# Designing a nanobody against a Lysobacter LprI-like protein

The target is the lysozyme inhibitor LprI-like N-terminal domain-containing protein from Lysobacter.

Target sequence: MTRPSYDHCLEQTEGVTPAIQECVDTEYEYQDKRLNDAYKALLTKLPQERHDGLREQQRAWIKKRDADCDTGPEPGQGQTLEANACLVDMTAARAGELEAMLAGA

Starting nanobody, numbered sequentially along the chain: EVQLVESGGGLVQPGGSLRLSCAASGRNFDRYDMGWFRQAPGKGRELVASIRAGSGITYYPDSVEGRFTISRDNAKRMVYLQMNSLRAEDTAVYYCAARERGGPPDDYDYWGQGTQVTVSS

Predicted starting complex, target first:
């Protein structure tokens, strides 16, 4: 899940769009690193023959995330912000999924 | 999907400098992590610089640290590699590459055709 510090950051913005975007960017960097770390740990733990399957799952997940969080061709600032928050939420959920796979492996 | 075109390669003497450019077209350039790779004859491709979307955090391997600088301009959809203090071992084809965020680490999806850099007396 996303961190409590993300929620606190958003509360401090009082709806100011540039401040919200800063909170979102900071949380995305954390969740992206968390996701990458879990993926690398899975590659270490899984036998070689499972690596291609994991890679394909991750690429399929990216397509789904990017489609679900799509802004369309000419987004306004608010639409861009919502899409970026969507990317944070989906990346945090996926990081949790990969971490769960590590624990159950 | 993004298309990448490199330019700026050429012949340069040891100690010299070159600036490579990479023009990107397509959607969502601001969501791609960007990298520069090089490939010398008979060798595999080697990452020499990367820059993250959003944060702009950069990475360099030890072989080029302090000599190469990556930058990006999202408004112009450009990525640059400033190469200083060039050495003969920097001779290679240099590729611009893009990685969709959240993909497998170090797994770049889109590649340019490459630009030759030759460092020779």
């Amino acid at each position: 899940m996303t961190r409590p510090s993300y929620d606190h950051c958003l509360e401090q913005t009082e709806g100011v769009t540039p401040a919200i975007q800063e909170c979102v960017d900071t949380e995305y960097e954390y969740q992206d690193k968390r996701l990458n770390d879990a993926y690398k740990a899975l590659l270490t733990k899984l036998p070689q023959e499972r690596h291609d399957g994991l890679r394909e799952q991750q690429r399929a997940w990216i397509k789904k995330r990017d489609a679900d969080c799509d802004t369309g061709p000419e987004p306004g600032q608010g639409q861009t912000l919502e899409a970026n928050a969507c990317l944070v939420d989906m990346t945090a959920a996926r990081a949790g999924e990969l971490e769960a796979m590590l624990a159950g492996a | 999907e993004v298309q990448l075109v490199e330019s700026g390669g050429g012949l340069v003497q040891p100690g010299g400098s070159l600036r490579l450019s990479c023009a990107a077209s397509g959607r969502n350039f601001d969501r791609y992590d960007m990298g520069w790779f090089r490939q010398a004859p008979g060798k595999g491709r080697e990452l020499v610089a990367s820059i993250r979307a959003g944060s702009g955090i950069t990475y360099y391997p030890d072989s080029v640290e302090g000599r190469f600088t990556i930058s990006r301009d999202n408004a112009k959809r450009m990525v640059y590699l400033q190469m200083n203090s060039l050495r003969a071992e920097d001779t290679a084809v240099y590729y611009c590459a893009a990685r969709e965020r959240g993909g497998p680490p170090d797994d770049y999806d889109y590649w340019g055709q490459g630009t030759q850099v030759t460092v020779s007396s």

All structures and outcomes here are computed rather than measured, and real binding may differ.

## 1. S55D

What's the verdict on S55D? Favourable: predicted binding improves.

The binder's Ser55, in CDR2, hydrogen-bonds to the target's Glu29. Aspartate still rests against Glu29, but brings like charges together, and the binder's Arg52 loses its salt bridge to the target's Asp32. These contacts don't explain the gain. The variant becomes the reference, the design on which further substitutions are made and judged.

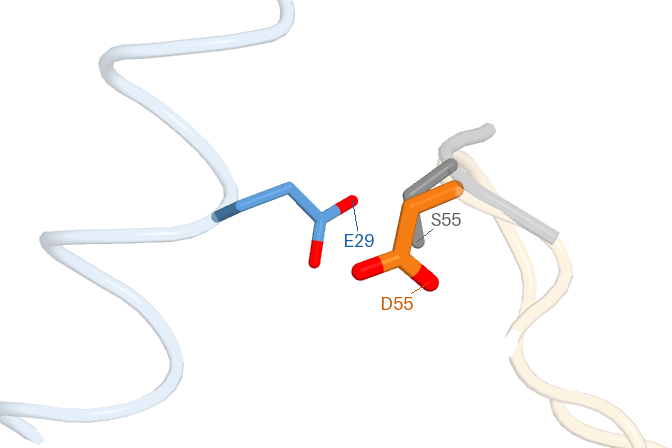
S55D beside the target's Glu29, with the old side chain gray, the new one orange and the target's residues blue. Throughout, dashed lines are the polar contacts of just the one model drawn; the description keeps to bonds found in a majority of the models.

## 2. G102Y+D109Y

Does G102Y+D109Y make this a weaker binder? Yes, far weaker in the prediction.

In the reference's CDR3, the Gly102 backbone hydrogen-bonds to the target's Gln58, and Asp109 pairs with the target's Arg59. The variant cannot be placed reliably on the target. Crowding at 102 or the lost charge at 109 could be responsible, and neither tyrosine is kept.

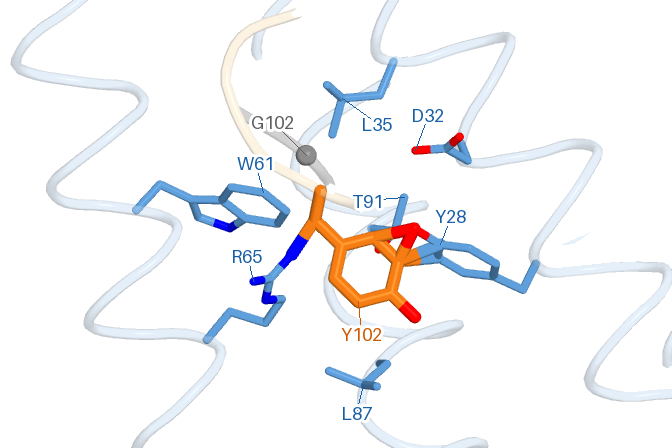
G102Y among target residues including Tyr28, Leu35, Trp61 and Arg65.

## 3. R31L+R101V

Is R31L+R101V likely to hurt the interaction? Yes, it is expected to hurt badly.

Arg31 in CDR1 forms a salt bridge with the target's Asp66, hydrogen-bonds to its Cys69 backbone and lies against its Leu87. Arg101 in CDR3 reaches the target's Tyr28, Glu29, Asp32 and Arg65. Shorter, nonpolar side chains cannot pair with those acids, which may be why no dependable arrangement emerges. Both arginines stay.

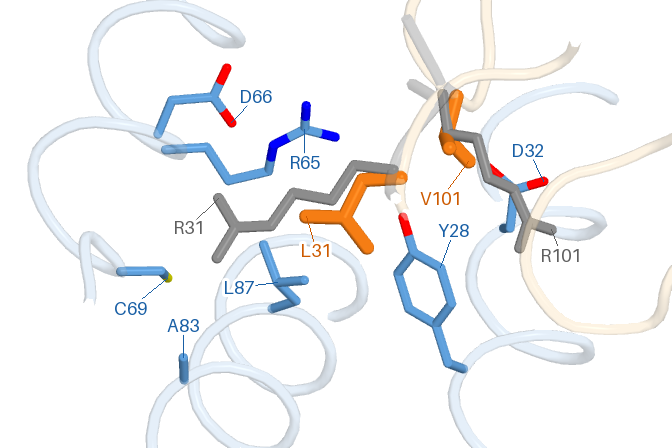
R31L+R101V laid onto the earlier design's pose, near the target's Tyr28, Asp32, Asp66 and Leu87.

## 4. R31I+E100F+D107E

Is the binder improved by R31I+E100F+D107E? It appears not; modelled binding worsens sharply.

Besides removing the binder's Arg31, this alters two CDR3 residues: Glu100, against the target's Ile62, and Asp107, paired with the target's Arg55 and Arg59. The resulting complex is too uncertain to read, and no single substitution can be blamed. The reference stands.

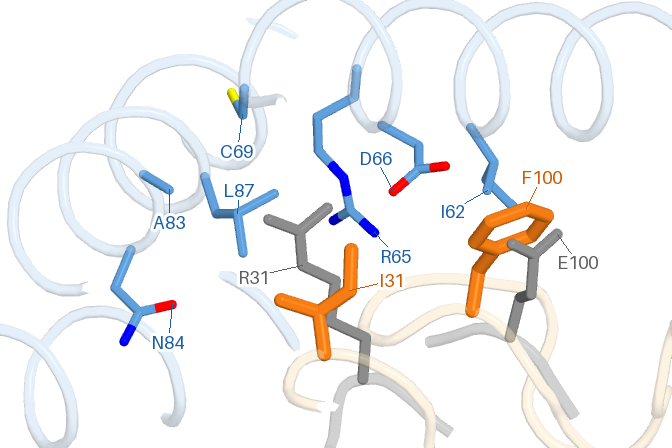
R31I+E100F near the target's Ile62, Arg65, Asp66 and Leu87.

## 5. R31G+G54N

Imagine a binder differing from the reference only by R31G+G54N. How would its affinity compare? It is predicted to be much lower.

Glycine removes the binder side chain that reaches the target's Asp66, Cys69 and Leu87. Asparagine adds bulk in CDR2, where Gly54 only grazes the target's Glu29. Either could account for the variant's uncertain placement, and both are dropped.

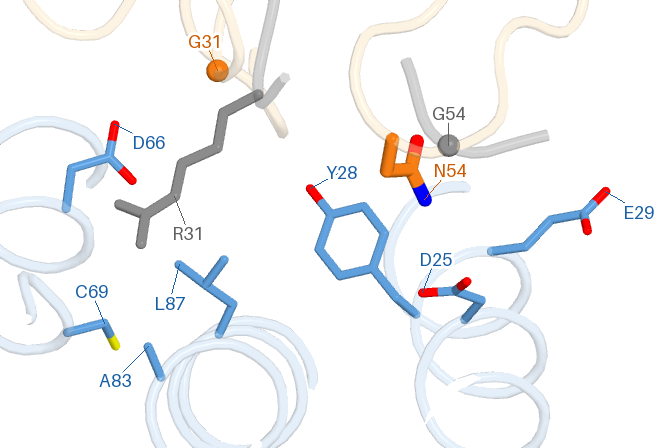
R31G+G54N with target residues including Glu29, Asp66, Cys69 and Leu87.

## 6. G103L

Does G103L favour or disfavour binding? It disfavours predicted binding.

Gly103 in CDR3 sits lightly by the target's Asn36, Gln58 and Ile62. Leucine settles against the target's Arg59 and Ile62, but the binder's Pro105 loses contact with the target's Tyr39. Perhaps this loop, as it stands, accommodates leucine only by shifting elsewhere. The reference is unchanged.

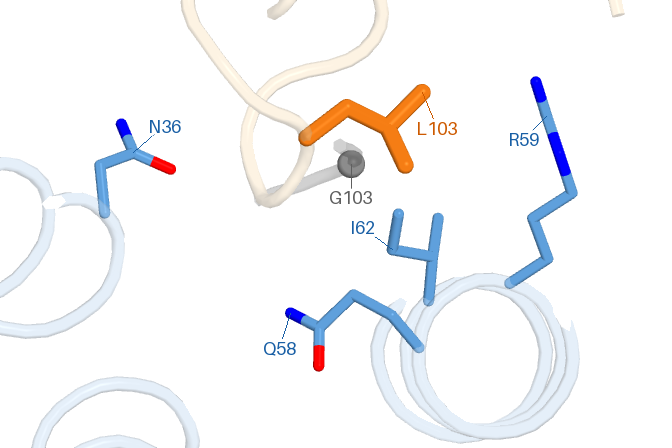
G103L beside the target's Asn36, Gln58, Arg59 and Ile62.

## 7. E100R

What's the verdict on E100R? Neutral: computed binding is about the same.

The binder's Glu100 lies near the target's like-charged Asp66. Arginine turns that into a salt bridge and keeps the contact with the target's Ile62, while the binder's Asp107 nestles against the target's Arg55. However, the binder's Arg52 loses its bridge to the target's Glu29, and its Pro105 leaves the target's Lys40. Gains and losses may cancel, and Glu100 stays.

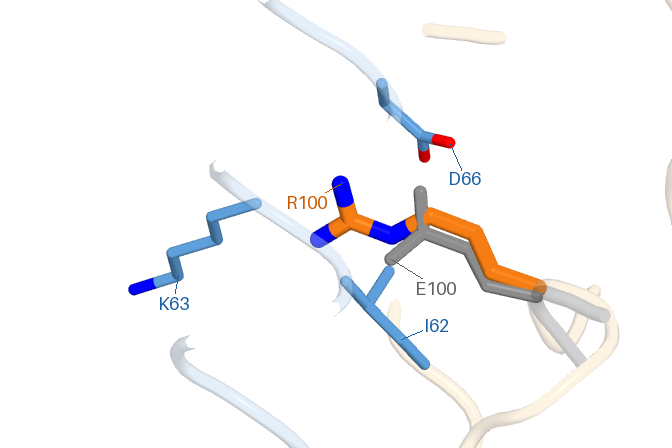
E100R beside the target's Ile62, Lys63 and Asp66.

## 8. E100M

Would E100M give a weaker binder? Yes, a far weaker one is predicted.

Methionine might seem to suit the target's Ile62 while relieving repulsion from its Asp66, yet the binder no longer finds a convincing position. Since arginine is tolerated, position 100 may need a long, charged side chain, though that is an inference. Methionine is discarded.

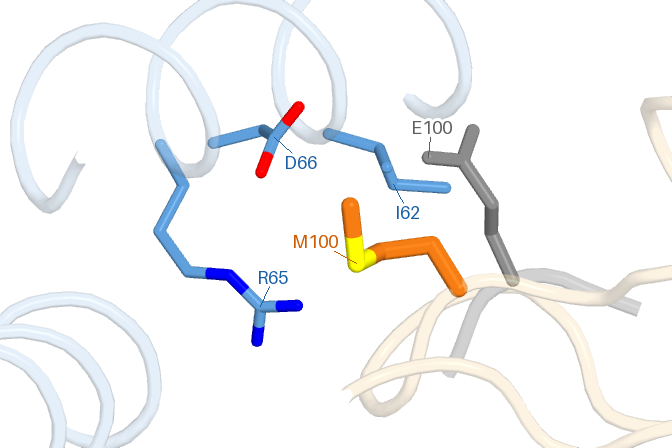
E100M beside the target's Ile62, Arg65 and Asp66.

## 9. G103A

Is G103A likely to hurt the interaction? No, it is expected to help.

Alanine keeps glycine's glancing contacts and also brushes the target's Arg59. The binder's Arg101 now lies against the target's Asp32, although its Arg52 loses the bridge to the target's Glu29. A methyl group may steady this version of CDR3 without demanding the room leucine does. The new reference carries S55D+G103A.

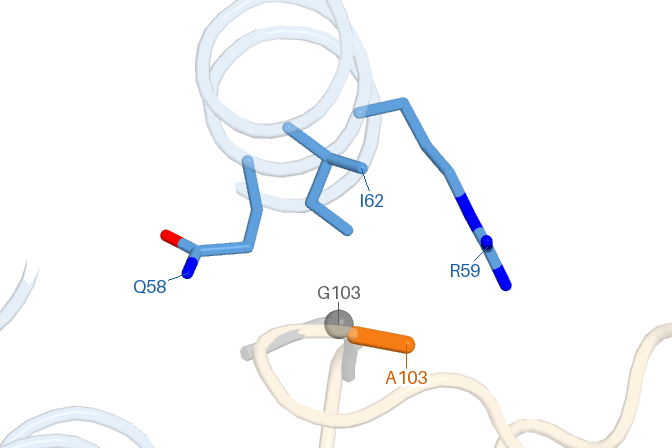
G103A beside the target's Gln58, Arg59 and Ile62.

## 10. D55S

Is the binder improved by the reversal D55S? It appears not; predicted binding is far worse.

Serine regains its hydrogen bond to the target's Glu29, and the binder's Arg52 bridges to the target's Glu29 and Asp32 again. Meanwhile, the binder's Arg101 lets go of Asp32, and its Glu100 loses a salt bridge to the target's Arg65. In this setting, CDR2 may gain at the expense of CDR3. The reference keeps Asp55.

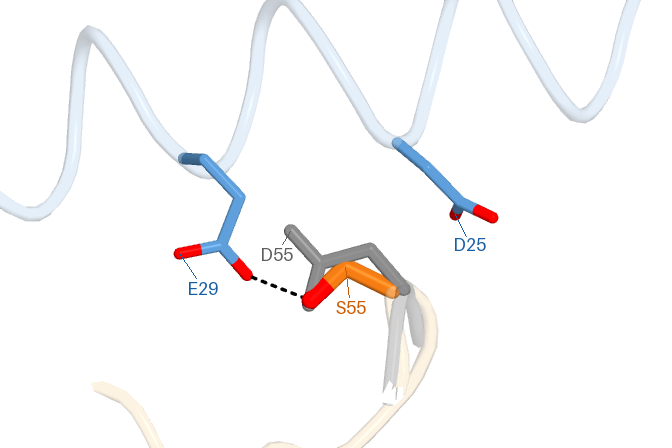
D55S near the target's Asp25 and Glu29, with the old binder laid onto the new pose.

## 11. E100R

Imagine E100R again, now with the binder's Ala103 in place. How would affinity compare? It is modelled as lower than the reference's.

Arginine again pairs with the target's Asp66, and the binder's Arg27 gains contacts with the target's Asp70 and Gly72. This time, though, the swap sacrifices Glu100's bridge to the target's Arg65. The binder's Arg99 and Pro105 also lose contacts with the target's Asn36. Those costs may explain why a once neutral substitution is rejected.

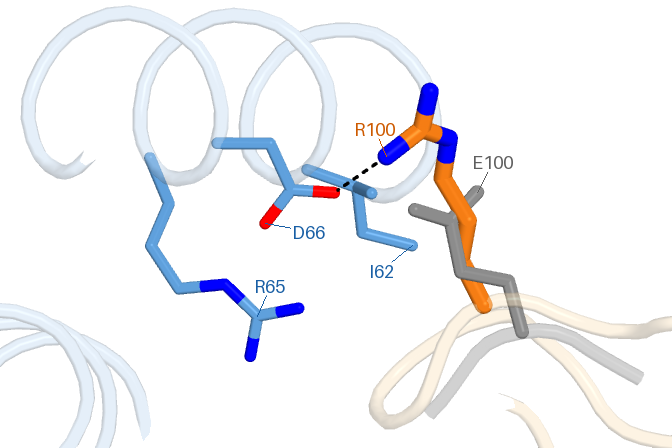
E100R beside the target's Ile62, Arg65 and Asp66.

## 12. D55S+A103L+P104G

Does D55S+A103L+P104G favour or disfavour binding? It favours binding in the prediction.

Ser55 hydrogen-bonds to the target's Glu29, and Leu103 meets the target's Arg59 and Ile62. Gly104 trades proline's contacts with the target's Tyr39, Arg55 and Gln58 for a backbone hydrogen bond to its Asn36. The binder's Arg31 regains the target's Asp66 and Cys69, while the binder's Arg99, Glu100 and Pro105 give up contacts.

Ser55 and Leu103 each fared worse when introduced alone. Removing the rigid proline may let the loop accommodate them, but no variant isolates that effect. All three enter the reference.

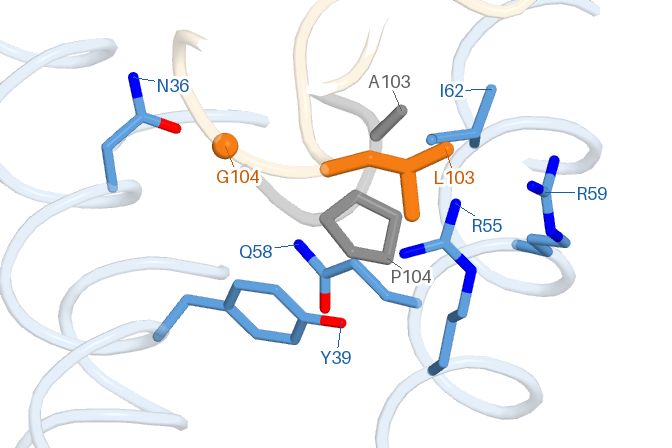
A103L+P104G among target residues including Asn36, Tyr39, Arg59 and Ile62.

## 13. S55D+G102D+L103F

What's the verdict on S55D+G102D+L103F? Strongly unfavourable, with much weaker predicted binding.

In the reference, Ser55 meets the target's Glu29, Gly102 its Gln58, and Leu103 its Arg59 and Ile62. The variant yields no trustworthy complex. Both variants that replace Gly102 fare badly, hinting at limited room, though each carries other changes. The reference holds.

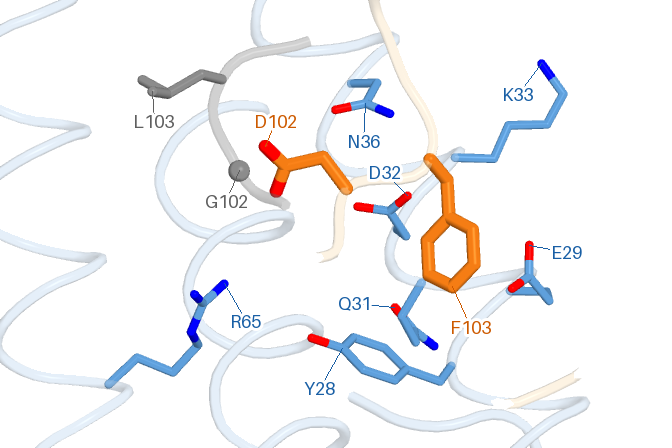
G102D+L103F laid onto the earlier design's pose, near the target's Tyr28, Asp32, Asn36 and Arg65.

## 14. R52V+L103I

Does R52V+L103I weaken the binder? Yes, computed binding falls steeply.

Valine cannot make the salt bridges that Arg52, in CDR2, forms with the target's Glu29 and Asp32. Isoleucine branches closer to the backbone than leucine and may fit differently by the target's Ile62. With the binding geometry unresolved, the cause stays open, and neither is kept.

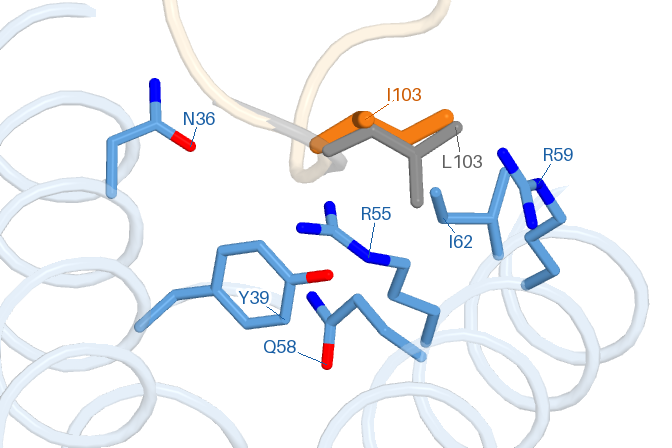
L103I among target residues including Tyr39, Gln58, Arg59 and Ile62.

## 15. R27K+G104S

Is R27K+G104S likely to hurt the interaction? No, it is predicted to help greatly.

In CDR1, Lys27 gives up arginine's bridge to the target's Asp70 and finds no lasting partner. Ser104 loses glycine's hydrogen bond and merely skims the target's Asn36 and Tyr39.

The gains appear next door. The binder's Leu103 backbone now hydrogen-bonds to Tyr39, and its Pro105 leaves Asn36 for the target's Tyr39 and Leu43. This suggests that serine reseats the loop, although the two substitutions are not tested separately. Both join the reference.

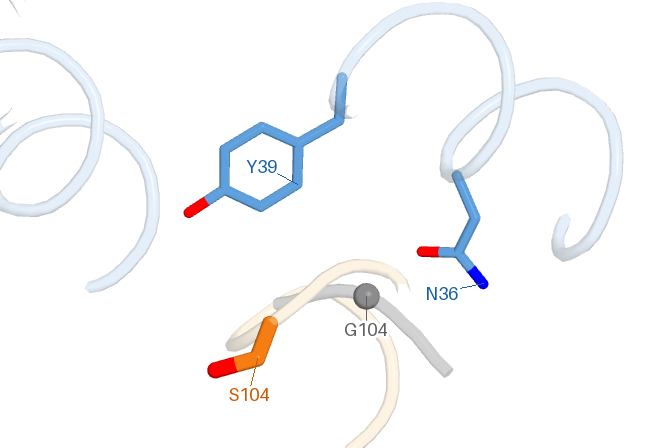
G104S beside the target's Asn36 and Tyr39.

## 16. R99S+E100D

Is the binder improved by R99S+E100D? It appears not; modelled binding is far poorer.

Serine removes the CDR3 salt bridge between Arg99 and the target's Asp32. Aspartate keeps the negative charge that lay near the target's Asp66, but on a shorter arm. The lost bridge is a plausible cause, though the variant's placement is too doubtful to confirm it. Both are dropped.

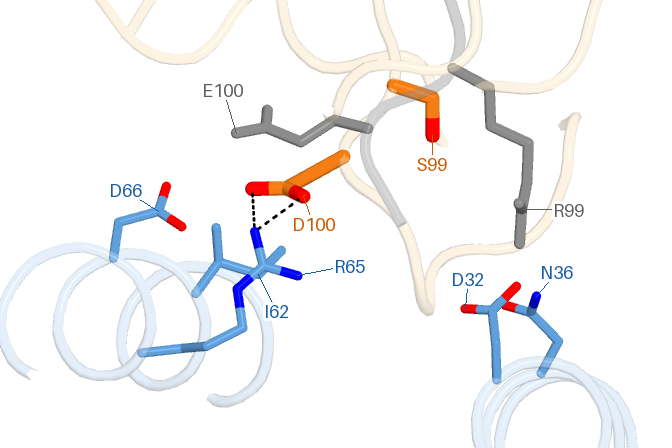
R99S+E100D near the target's Asp32, Asn36, Arg65 and Asp66.

## 17. R31N

Imagine changing the reference only by R31N. How would affinity compare? Expected affinity is far lower.

Asparagine can hydrogen-bond, but lacks the charge and reach with which arginine engages the target's Asp66, Cys69 and Leu87. No well-defined complex is predicted. Here the loss can be traced to the binder's Arg31 alone, and it stays.

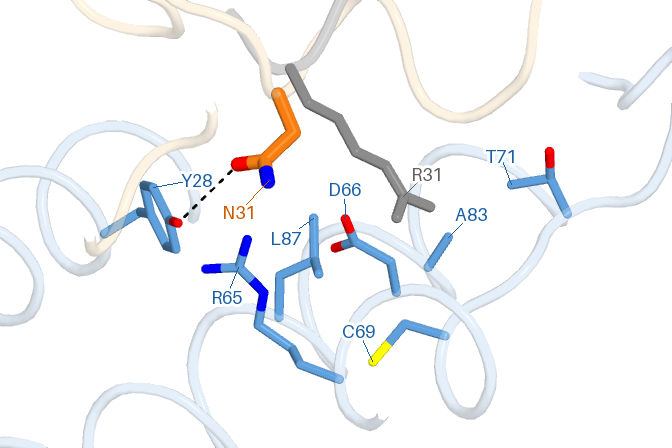
R31N among target residues including Asp66, Cys69 and Leu87.

## What does this target want from a binder?

The best design comes from variant 15. It differs from the start by R27K+G103L+P104S and is predicted to bind far better, with a confidently modelled interface.

Final sequence: EVQLVESGGGLVQPGGSLRLSCAASGKNFDRYDMGWFRQAPGKGRELVASIRAGSGITYYPDSVEGRFTISRDNAKRMVYLQMNSLRAEDTAVYYCAARERGLSPDDYDYWGQGTQVTVSS

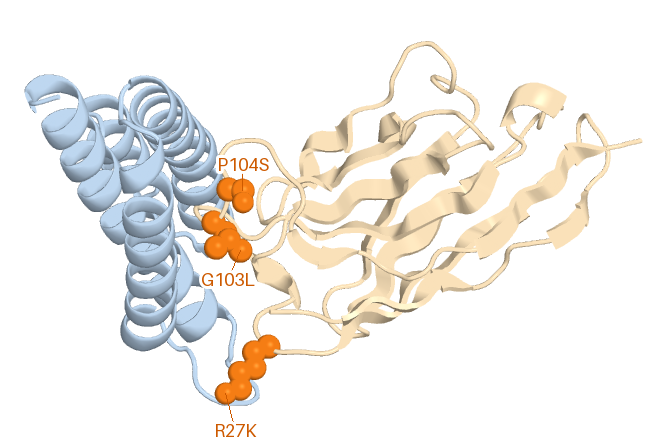
The final complex, with the target pale blue, the binder pale orange and side chains that differ from the start as orange spheres.

The predictions favour long, positive side chains facing the acids on the target's helices. The binder's Arg31 is the clearest case, reaching the target's Asp66, Cys69 and Leu87. The binder's Arg52 and Arg101 pair with the target's Glu29 and Asp32, and its Arg99 also meets Asp32. Variants lacking any of these three fare much worse, though always with another substitution present.

In CDR3, the predictions favour glycine at 102, its backbone bonded to the target's Gln58. They favour leucine at 103 against the target's Ile62 when a small residue follows at 104, but alanine when proline follows. The binder's Pro105, never varied, supplies a nonpolar surface for the target's Tyr39, Lys40 and Leu43, and its Asp106 pairs with Lys40.

They argue against removing the interface arginines at 31, 52, 99 and 101, against hydrophobic residues at the binder's position 100 and, more tentatively, against enlarging its Gly102. They also caution against automatically repairing like-charge neighbours: replacing Glu100 never helps, and whether the binder does well with serine or aspartate at 55 appears to depend on the CDR3 beside it.